The starting design is a nanobody against lysozyme, seated on a patch of helices and loops through all three CDRs and part of its framework.

Target sequence: MTLDQITDYALRPAMALLPARMDTSEARCMLLAIGLQESRFVHRRQIGGPARGFWQFEKGTPASRGGVWGVFLHAASRDWLTALCRARGVAVDPDAIHAALEHDDVLAAGVARLLLWTDPKALPPVGETNAAWALYLRTWRPGKPKPDSWPTLYQQAVAAVRARADRSATHVAAMD

Starting nanobody: EVQLVESGGGLVQAGGSLRLSCVASGITIDDLVLAWYRQPPGNERDWVATIWRDLKFYADSVKGRFTVSRDNAKNTLYLQMNSLEPEDTATYYCWDTDRDIWGQGTLVTVSS

Predicted structure:
């Protein structure tokens, strides 16, 4: 899927199910970059492994508080995850949520947004490639980080978010 | 101040049952994420069960044998342990996951 399709079919519907303050250019940049890094927005199932959806979530455990379990139990995200699951018709249960990530891109985008929400630091400003990489590492905690691809993929995400913002601003001005 | 106090541990024969209690003070438990962990002798703490509202989750090793529950009126978390095995021998702790507060533990010894 293209970045515009991901934005229209996954990010915007997911953000509409979450508080408005969670939908920012910074958040959209992070979600697009991470999805590109994790799956290229091509595959929703890790071959031979446990990761599911475009953002490649593992289920995790209550002990590790990683993956779906981390978002499920964290004080900052657990009530919003419950509401998101109910809006998507998914049982409020880490096993059901993890399985649904393979087939529900709106749920997957919402879970990914909530994982970023659990981080105590403000999201990196748009264009801050190294701060964005650091946030990705501490939230997704990839077993095999691939830093060489990140600057290109992050810039693609930044360009997509900036292009949509410019179109919206130009469209609003033309309607005056 | 928030405190968690476990009780109900003891010596029991294999196949037996015990009910552990964890009484909370200084907080109400109604909406907390609460957990049971156990530490076998000479080993790390292992997750046993988690409860949040009416949702209950168990480690594979205890599913079907252990039940976590709570009584909001008594501000108490419970662990009902049935069909106990010698490998269940451990110090059992309750944990407030939100505040990262542990109880002091209660020892369960299961003899063969």
């Amino acid at each position: 899927m293209t970045l515009d399709q991901i934005t229209d079919y996954a990010l915007r519907p997911a953000m509409a199910l979450l508080p408005a303050r969670m939908d920012t250019s910074e958040a959209r940049c992070m979600l697009l970059a991470i999805g590109l890094q994790e799956s290229r927005f091509v595959h929703r199932r890790q071959i031979g492994g446990p990761a599911r959806g475009f953002w490649q979530f593992e289920k995790g455990t209550p002990a590790s508080r990683g993956g779906v379990w981390g978002v499920f139990l964290h004080a900052a995200s657990r009530d919003w995850l419950t509401a998101l699951c109910r809006a998507r018709g998914v049982a409020v249960d880490p096993d059901a949520i993890h399985a649904a990530l393979e087939h529900d891109d709106v749920l997957a985008a919402g879970v990914a947004r909530l994982l970023l929400w659990t981080d105590p630091k403000a999201l990196p400003p748009v264009g801050e490639t190294n701060a964005a990489w650091a946030l990705y590492l501490r939230t997704w905690r990839p077993g095999k980080p691939k830093p060489d691809s990140w600057p290109t993929l992050y810039q693609q995400a930044v360009a997509a978010v900036r292009a949509r913002a410019d179109r919206s601003a130009t469209h609003v001005a033309a309607m005056d | 101040e928030v405190q968690l106090v476990e009780s109900g541990g003891g010596l029991v024969q294999a196949g037996g049952s015990l009910r552990l209690s964890c009484v909370a003070s200084g907080i109400t438990i109604d909406d907390l994420v609460l957990a049971w962990y156990r530490q076998p002798p000479g080993n790390e703490r292992d997750w046993v069960a988690t409860i949040w509202r009416d949702l209950k989750f168990y480690a594979d090793s205890v599913k079907g044998r252990f039940t976590v529950s709570r009584d909001n009126a008594k501000n108490t978390l419970y662990l009902q342990m049935n069909s106990l095995e010698p490998e269940d021998t451990a110090t059992y702790y309750c944990w407030d996951t939100d505040r990262d507060i542990w109880g002091q533990g209660t020892l369960v010894t299961v003899s063969s």

Numbering is sequential along each chain, not by an antibody scheme. The binder's Val33, Trp52, Leu55 and Phe57 cover a largely nonpolar target surface including Trp69, Phe72, Leu73 and Pro94, while framework Trp47 rests on target Pro62. Binder Arg53 and Asp98 form salt bridges with target Asp79 and Arg78, respectively.

All structures and outcomes here are computed rather than measured, with each edit's effect inferred from how a prediction model scores the interface.

## Design 1: positions 33, 52 and 98

Binder Val33 touches target Leu73 and Arg78, Trp52 lies against Phe72 and Arg78, and Asp98 pairs with Arg78. What does V33A+W52L+D98E do?

It is predicted to diminish binding. No reliable pose emerges, possibly because all three edits disturb the surroundings of target Arg78.

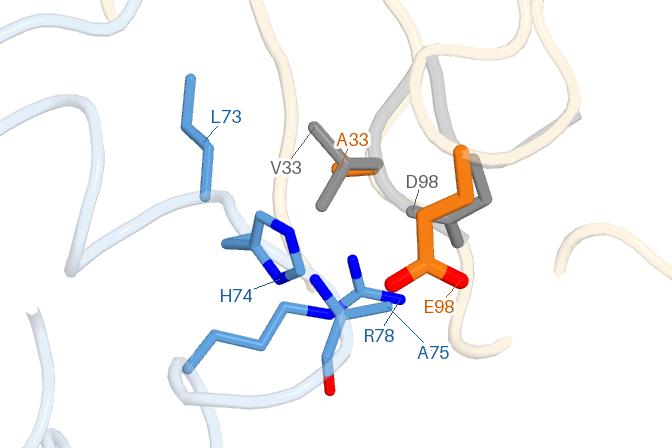
D98E and V33A laid onto the parent pose near target Leu73 and Arg78, with old side chains gray, new ones orange and target residues blue. In every panel, a dashed line is a polar contact in that particular model; some don't hold up in repeat predictions, and the text doesn't count them.

## Design 2: positions 31, 33 and 98

Binder Asp31 sits near the similarly charged target Asp79, while Val33 and Asp98 both meet Arg78. How does D31E+V33P+D98E fare?

Predicted affinity decreases, and the binder's placement is uncertain. Glutamate preserves both negative charges, but its extra length may suit the salt bridge poorly.

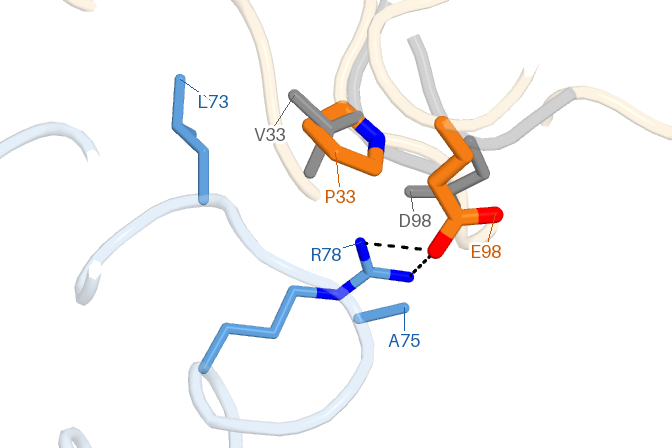
D98E and V33P beside target Leu73, Ala75 and Arg78.

## Design 3: positions 31 and 52

What happens when D31W+W52Q replaces the acid near target Asp79 and the ring against target Phe72 and Arg78?

The design scores below the parent sequence, the best so far. Its contacts cannot be trusted, but losing Trp52's broad surface may outweigh any relief from charge repulsion.

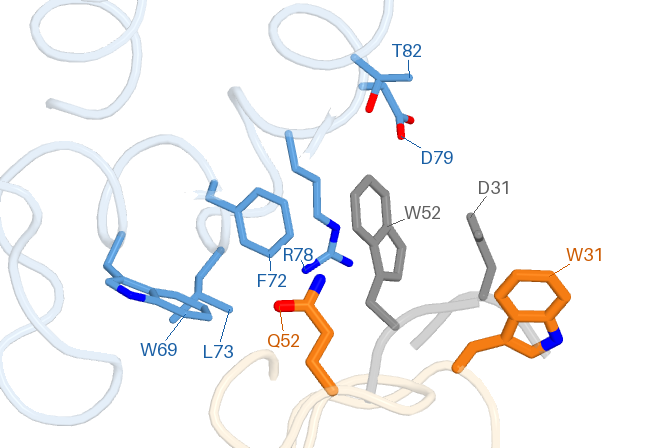
W52Q and D31W with target Phe72, Arg78 and Asp79.

## Design 4: positions 33, 55 and 57

Binder Val33 meets target Leu73 and Arg78, Leu55 touches Phe72, and Phe57 covers Trp69, Phe72 and Pro94. What follows from V33A+L55A+F57E?

This variant is predicted to bind more weakly and has no dependable pose. Trimming two side chains while putting a charge beside nonpolar rings probably costs hydrophobic packing.

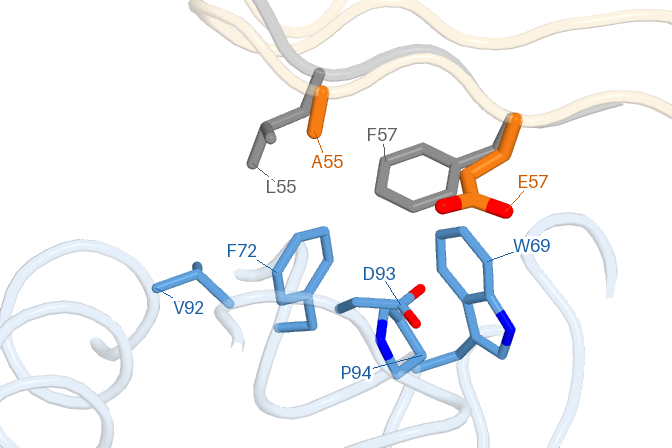
F57E and L55A laid onto the parent pose near target Trp69, Phe72 and Pro94.

## Design 5: positions 53, 57 and 98

R53L+F57H+D98Y replaces the partners of target Asp79 and Arg78, along with the ring on Trp69, Phe72 and Pro94. How does it compare?

It is inferior by the score. The model cannot place it with confidence, plausibly because neither salt bridge can form.

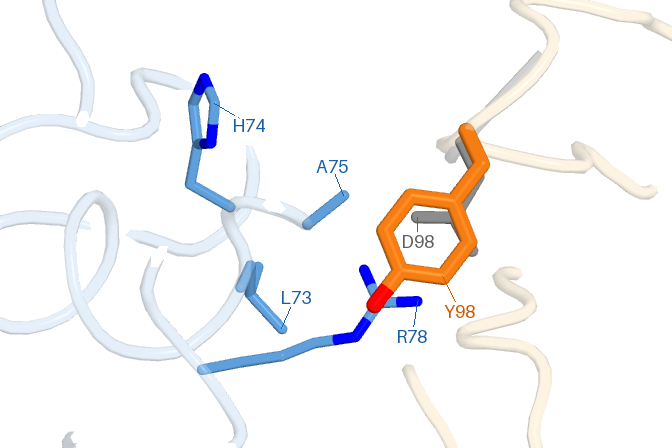
D98Y laid onto the parent pose near target Leu73 and Arg78.

## Design 6: positions 33, 57 and 97

Binder Thr97 hydrogen-bonds to target Arg65, while Val33 and Phe57 sit on the nonpolar patch. What is the effect of V33F+F57Y+T97L?

Predicted affinity falls, with no clear binding arrangement. Crowding by larger side chains or loss of the threonine hydroxyl could be responsible.

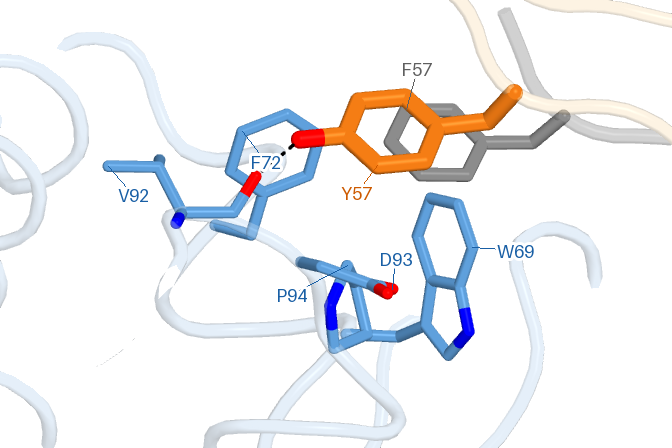
F57Y with target Trp69, Phe72 and Pro94.

## Design 7: positions 33 and 57

What about V33P+F57A, which replaces the valine on target Leu73 and Arg78 and the ring on Trp69, Phe72 and Pro94?

The pair is predicted to boost binding greatly and is carried forward. Binder Pro33 keeps the contact with target Arg78, and Ala57 touches Trp69. Elsewhere, binder Trp47 reaches target Ala63, Trp52 reaches Leu73, and Arg53 hydrogen-bonds to Thr82. Removing the ring may let its neighbours settle closer, though neither edit is tested alone.

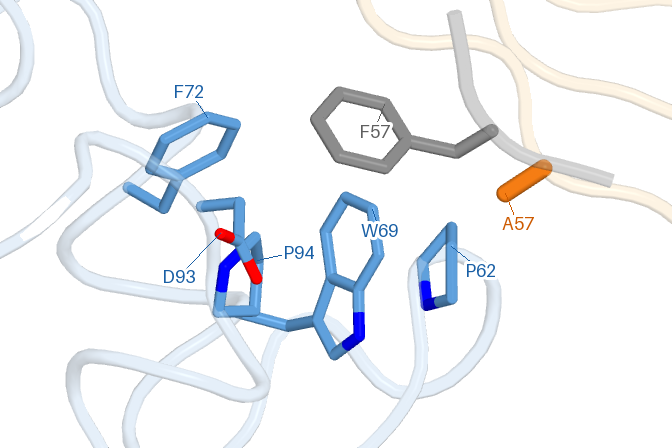
F57A with target Pro62, Trp69, Phe72 and Pro94.

## Design 8: positions 32 and 98

Binder Leu32 only grazes target Arg78, whereas Asp98 forms a salt bridge with it. Where does L32Y+D98S land?

It scores far below the new parent sequence and yields no trustworthy pose. Serine's lack of charge is a likely cause, although the tyrosine may contribute.

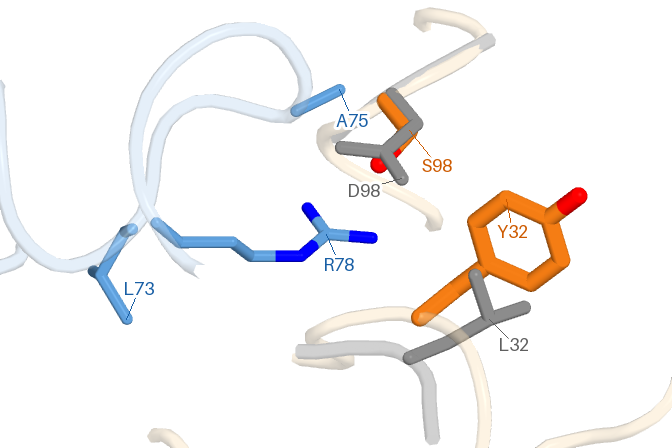
D98S and L32Y laid onto the parent pose near target Leu73 and Arg78.

## Design 9: positions 55 and 98

Binder Leu55 now touches target Trp69, Phe72 and Pro94, and Asp98 still pairs with Arg78. What does L55Y+D98Y bring?

Predicted affinity decreases sharply. The interface is unresolved, but the salt bridge loses its acid, and two bulky rings may be hard to accommodate.

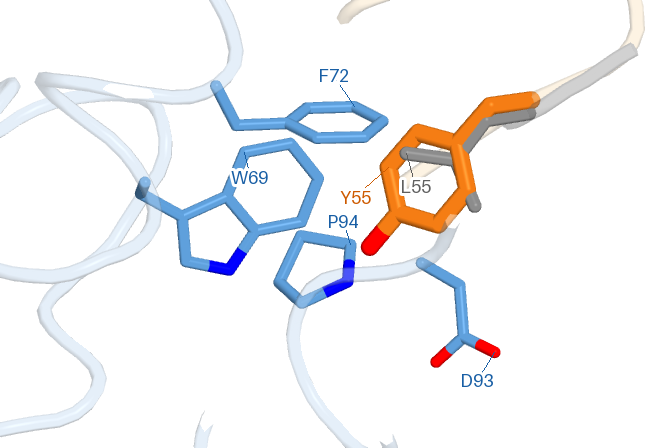
L55Y laid onto the parent pose near target Trp69, Phe72 and Pro94.

## Design 10: position 33

Binder Pro33 rests against target Arg78. How does P33L perform alone?

It is predicted to bind much more weakly, without a convincing pose. This isolates proline's value over leucine: its compact ring may fit the space better or hold CDR1 in a useful shape.

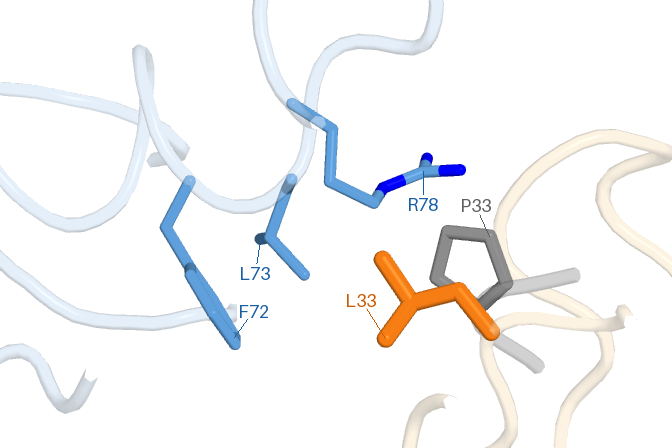
P33L with target Phe72, Leu73 and Arg78.

## Design 11: positions 55, 57 and 97

Binder Leu55 covers target Trp69, Phe72 and Pro94, Ala57 touches Trp69, and Thr97 leans on and hydrogen-bonds to Arg65. What comes of L55I+A57L+T97N?

The design is far superior by the score and becomes the parent sequence. In a shifted pose, binder Ile55 meets target Phe72 and Val92, while Leu57 spans Trp69, Phe72, Asp93 and Pro94. Binder Asn97 makes a backbone hydrogen bond to target Arg65, lies against Leu73 and hydrogen-bonds to that leucine's backbone.

Binder Trp47 trades target Ala63 for Trp69, Trp52 trades Leu73 for Asp79, Trp95 gains Arg65, and Asp31 is no longer near Asp79. Fuller nonpolar coverage and new hydrogen bonds may both help, but the credit belongs to the set.

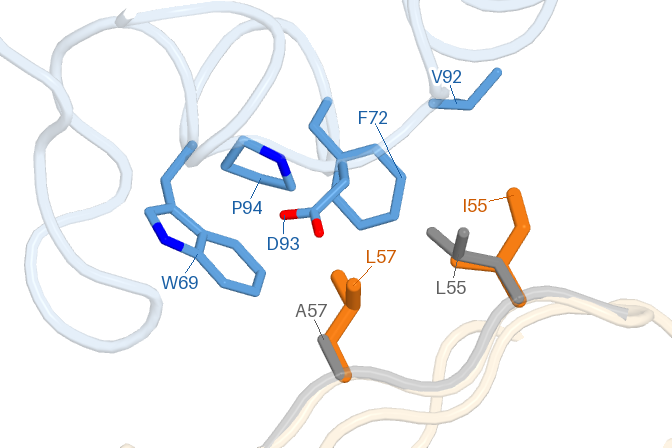
A57L and L55I near target Trp69, Phe72, Val92 and Pro94, with the old binder laid onto the new pose.

## Design 12: positions 53, 57 and 97

Binder Arg53 pairs with target Asp79, Leu57 covers the patch around Trp69, and Asn97 bonds to Arg65 and Leu73. How does R53K+L57Y+N97L turn out?

It is predicted to diminish binding greatly, leaving the pose uncertain. Lysine keeps the charge but changes its geometry, tyrosine may crowd the patch, and leucine's side chain cannot hydrogen-bond.

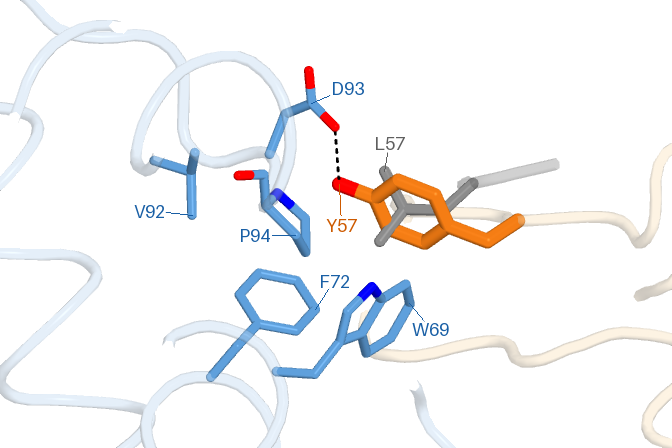
L57Y with target Trp69, Phe72 and Pro94.

## Design 13: positions 97 and 98

What if N97W+D98Q replaces the CDR3 pair that engages target Arg65, Leu73 and Arg78?

The variant scores far below the parent sequence, and no reliable contacts can be read. A bulky ring beside a neutral amide probably disrupts the hydrogen bonding and charge pairing.

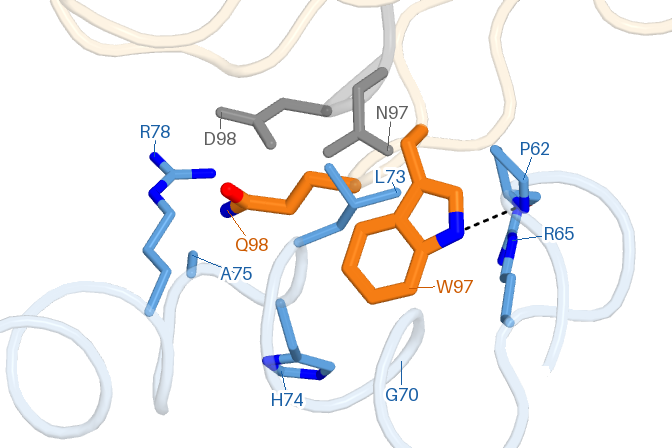
N97W and D98Q with target Arg65, Leu73 and Arg78.

## Design 14: position 56

Binder Lys56 has no consistent contact with the target. Does K56T matter?

Predicted affinity is essentially unchanged, so the edit is not kept. Thr56 also lacks a steady partner, and a new salt bridge from binder Asp54 to target Arg86 brings no evident benefit.

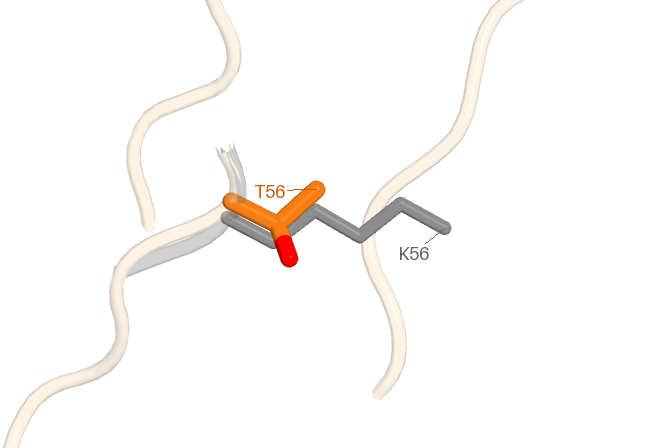
K56T, with no target residue close enough to be drawn.

## Design 15: position 100

Binder Asp100 just brushes target Arg65. What does lengthening it with D100E do?

Predicted affinity increases, and the edit is kept. Glu100 makes no lasting target contact, while binder Asn97 gains another hydrogen bond to target Arg65 and binder Trp95 loses its contact there. The effect may be indirect, as these contacts do not clearly explain it.

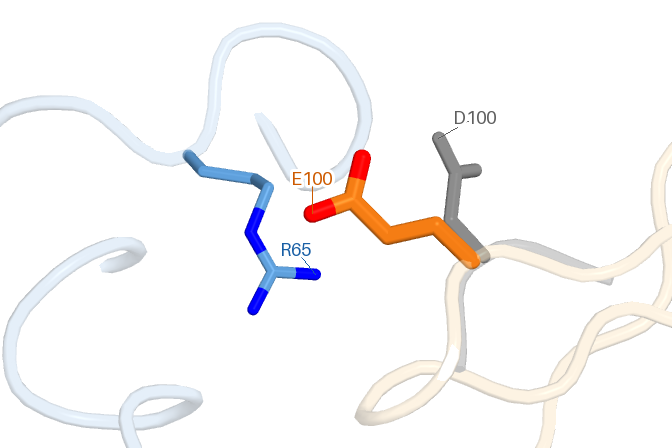
D100E with target Arg65.

## What the predictions favor

The best design overall is design 15, which carries V33P+L55I+F57L+T97N+D100E, scores far above the start and has a confidently predicted interface.

Final nanobody: EVQLVESGGGLVQAGGSLRLSCVASGITIDDLPLAWYRQPPGNERDWVATIWRDIKLYADSVKGRFTVSRDNAKNTLYLQMNSLEPEDTATYYCWDNDREIWGQGTLVTVSS

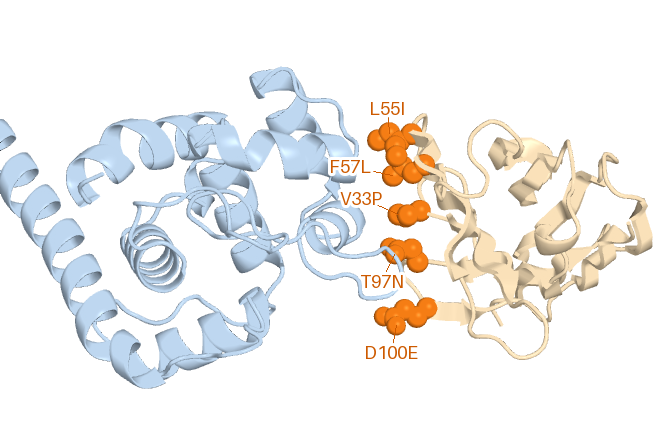
The final complex, with the target pale blue, the binder pale orange and side chains that differ from the start as orange spheres.

The predictions favor covering the target's Trp69, Phe72, Val92 and Pro94 with medium-sized aliphatic side chains, here binder Ile55 and Leu57, flanked by Trp47 and Trp52. Against target Arg78 they favor compact Pro33, the broad ring of Trp52 and negatively charged Asp98. Binder Arg53 supplies a positive partner for target Asp79, small polar Asn97 bonds to Arg65 and Leu73, and framework Tyr37 bonds to the backbone of Ala63.

They disfavor leucine in place of Pro33. Every design that replaces binder Asp98, even with glutamate, also scores lower, as do those that replace Trp52 or Arg53, put tyrosine at 55, put tyrosine, histidine or glutamate at 57, or put leucine or tryptophan at 97. Those edits always come with others, so they are patterns to avoid rather than isolated causes.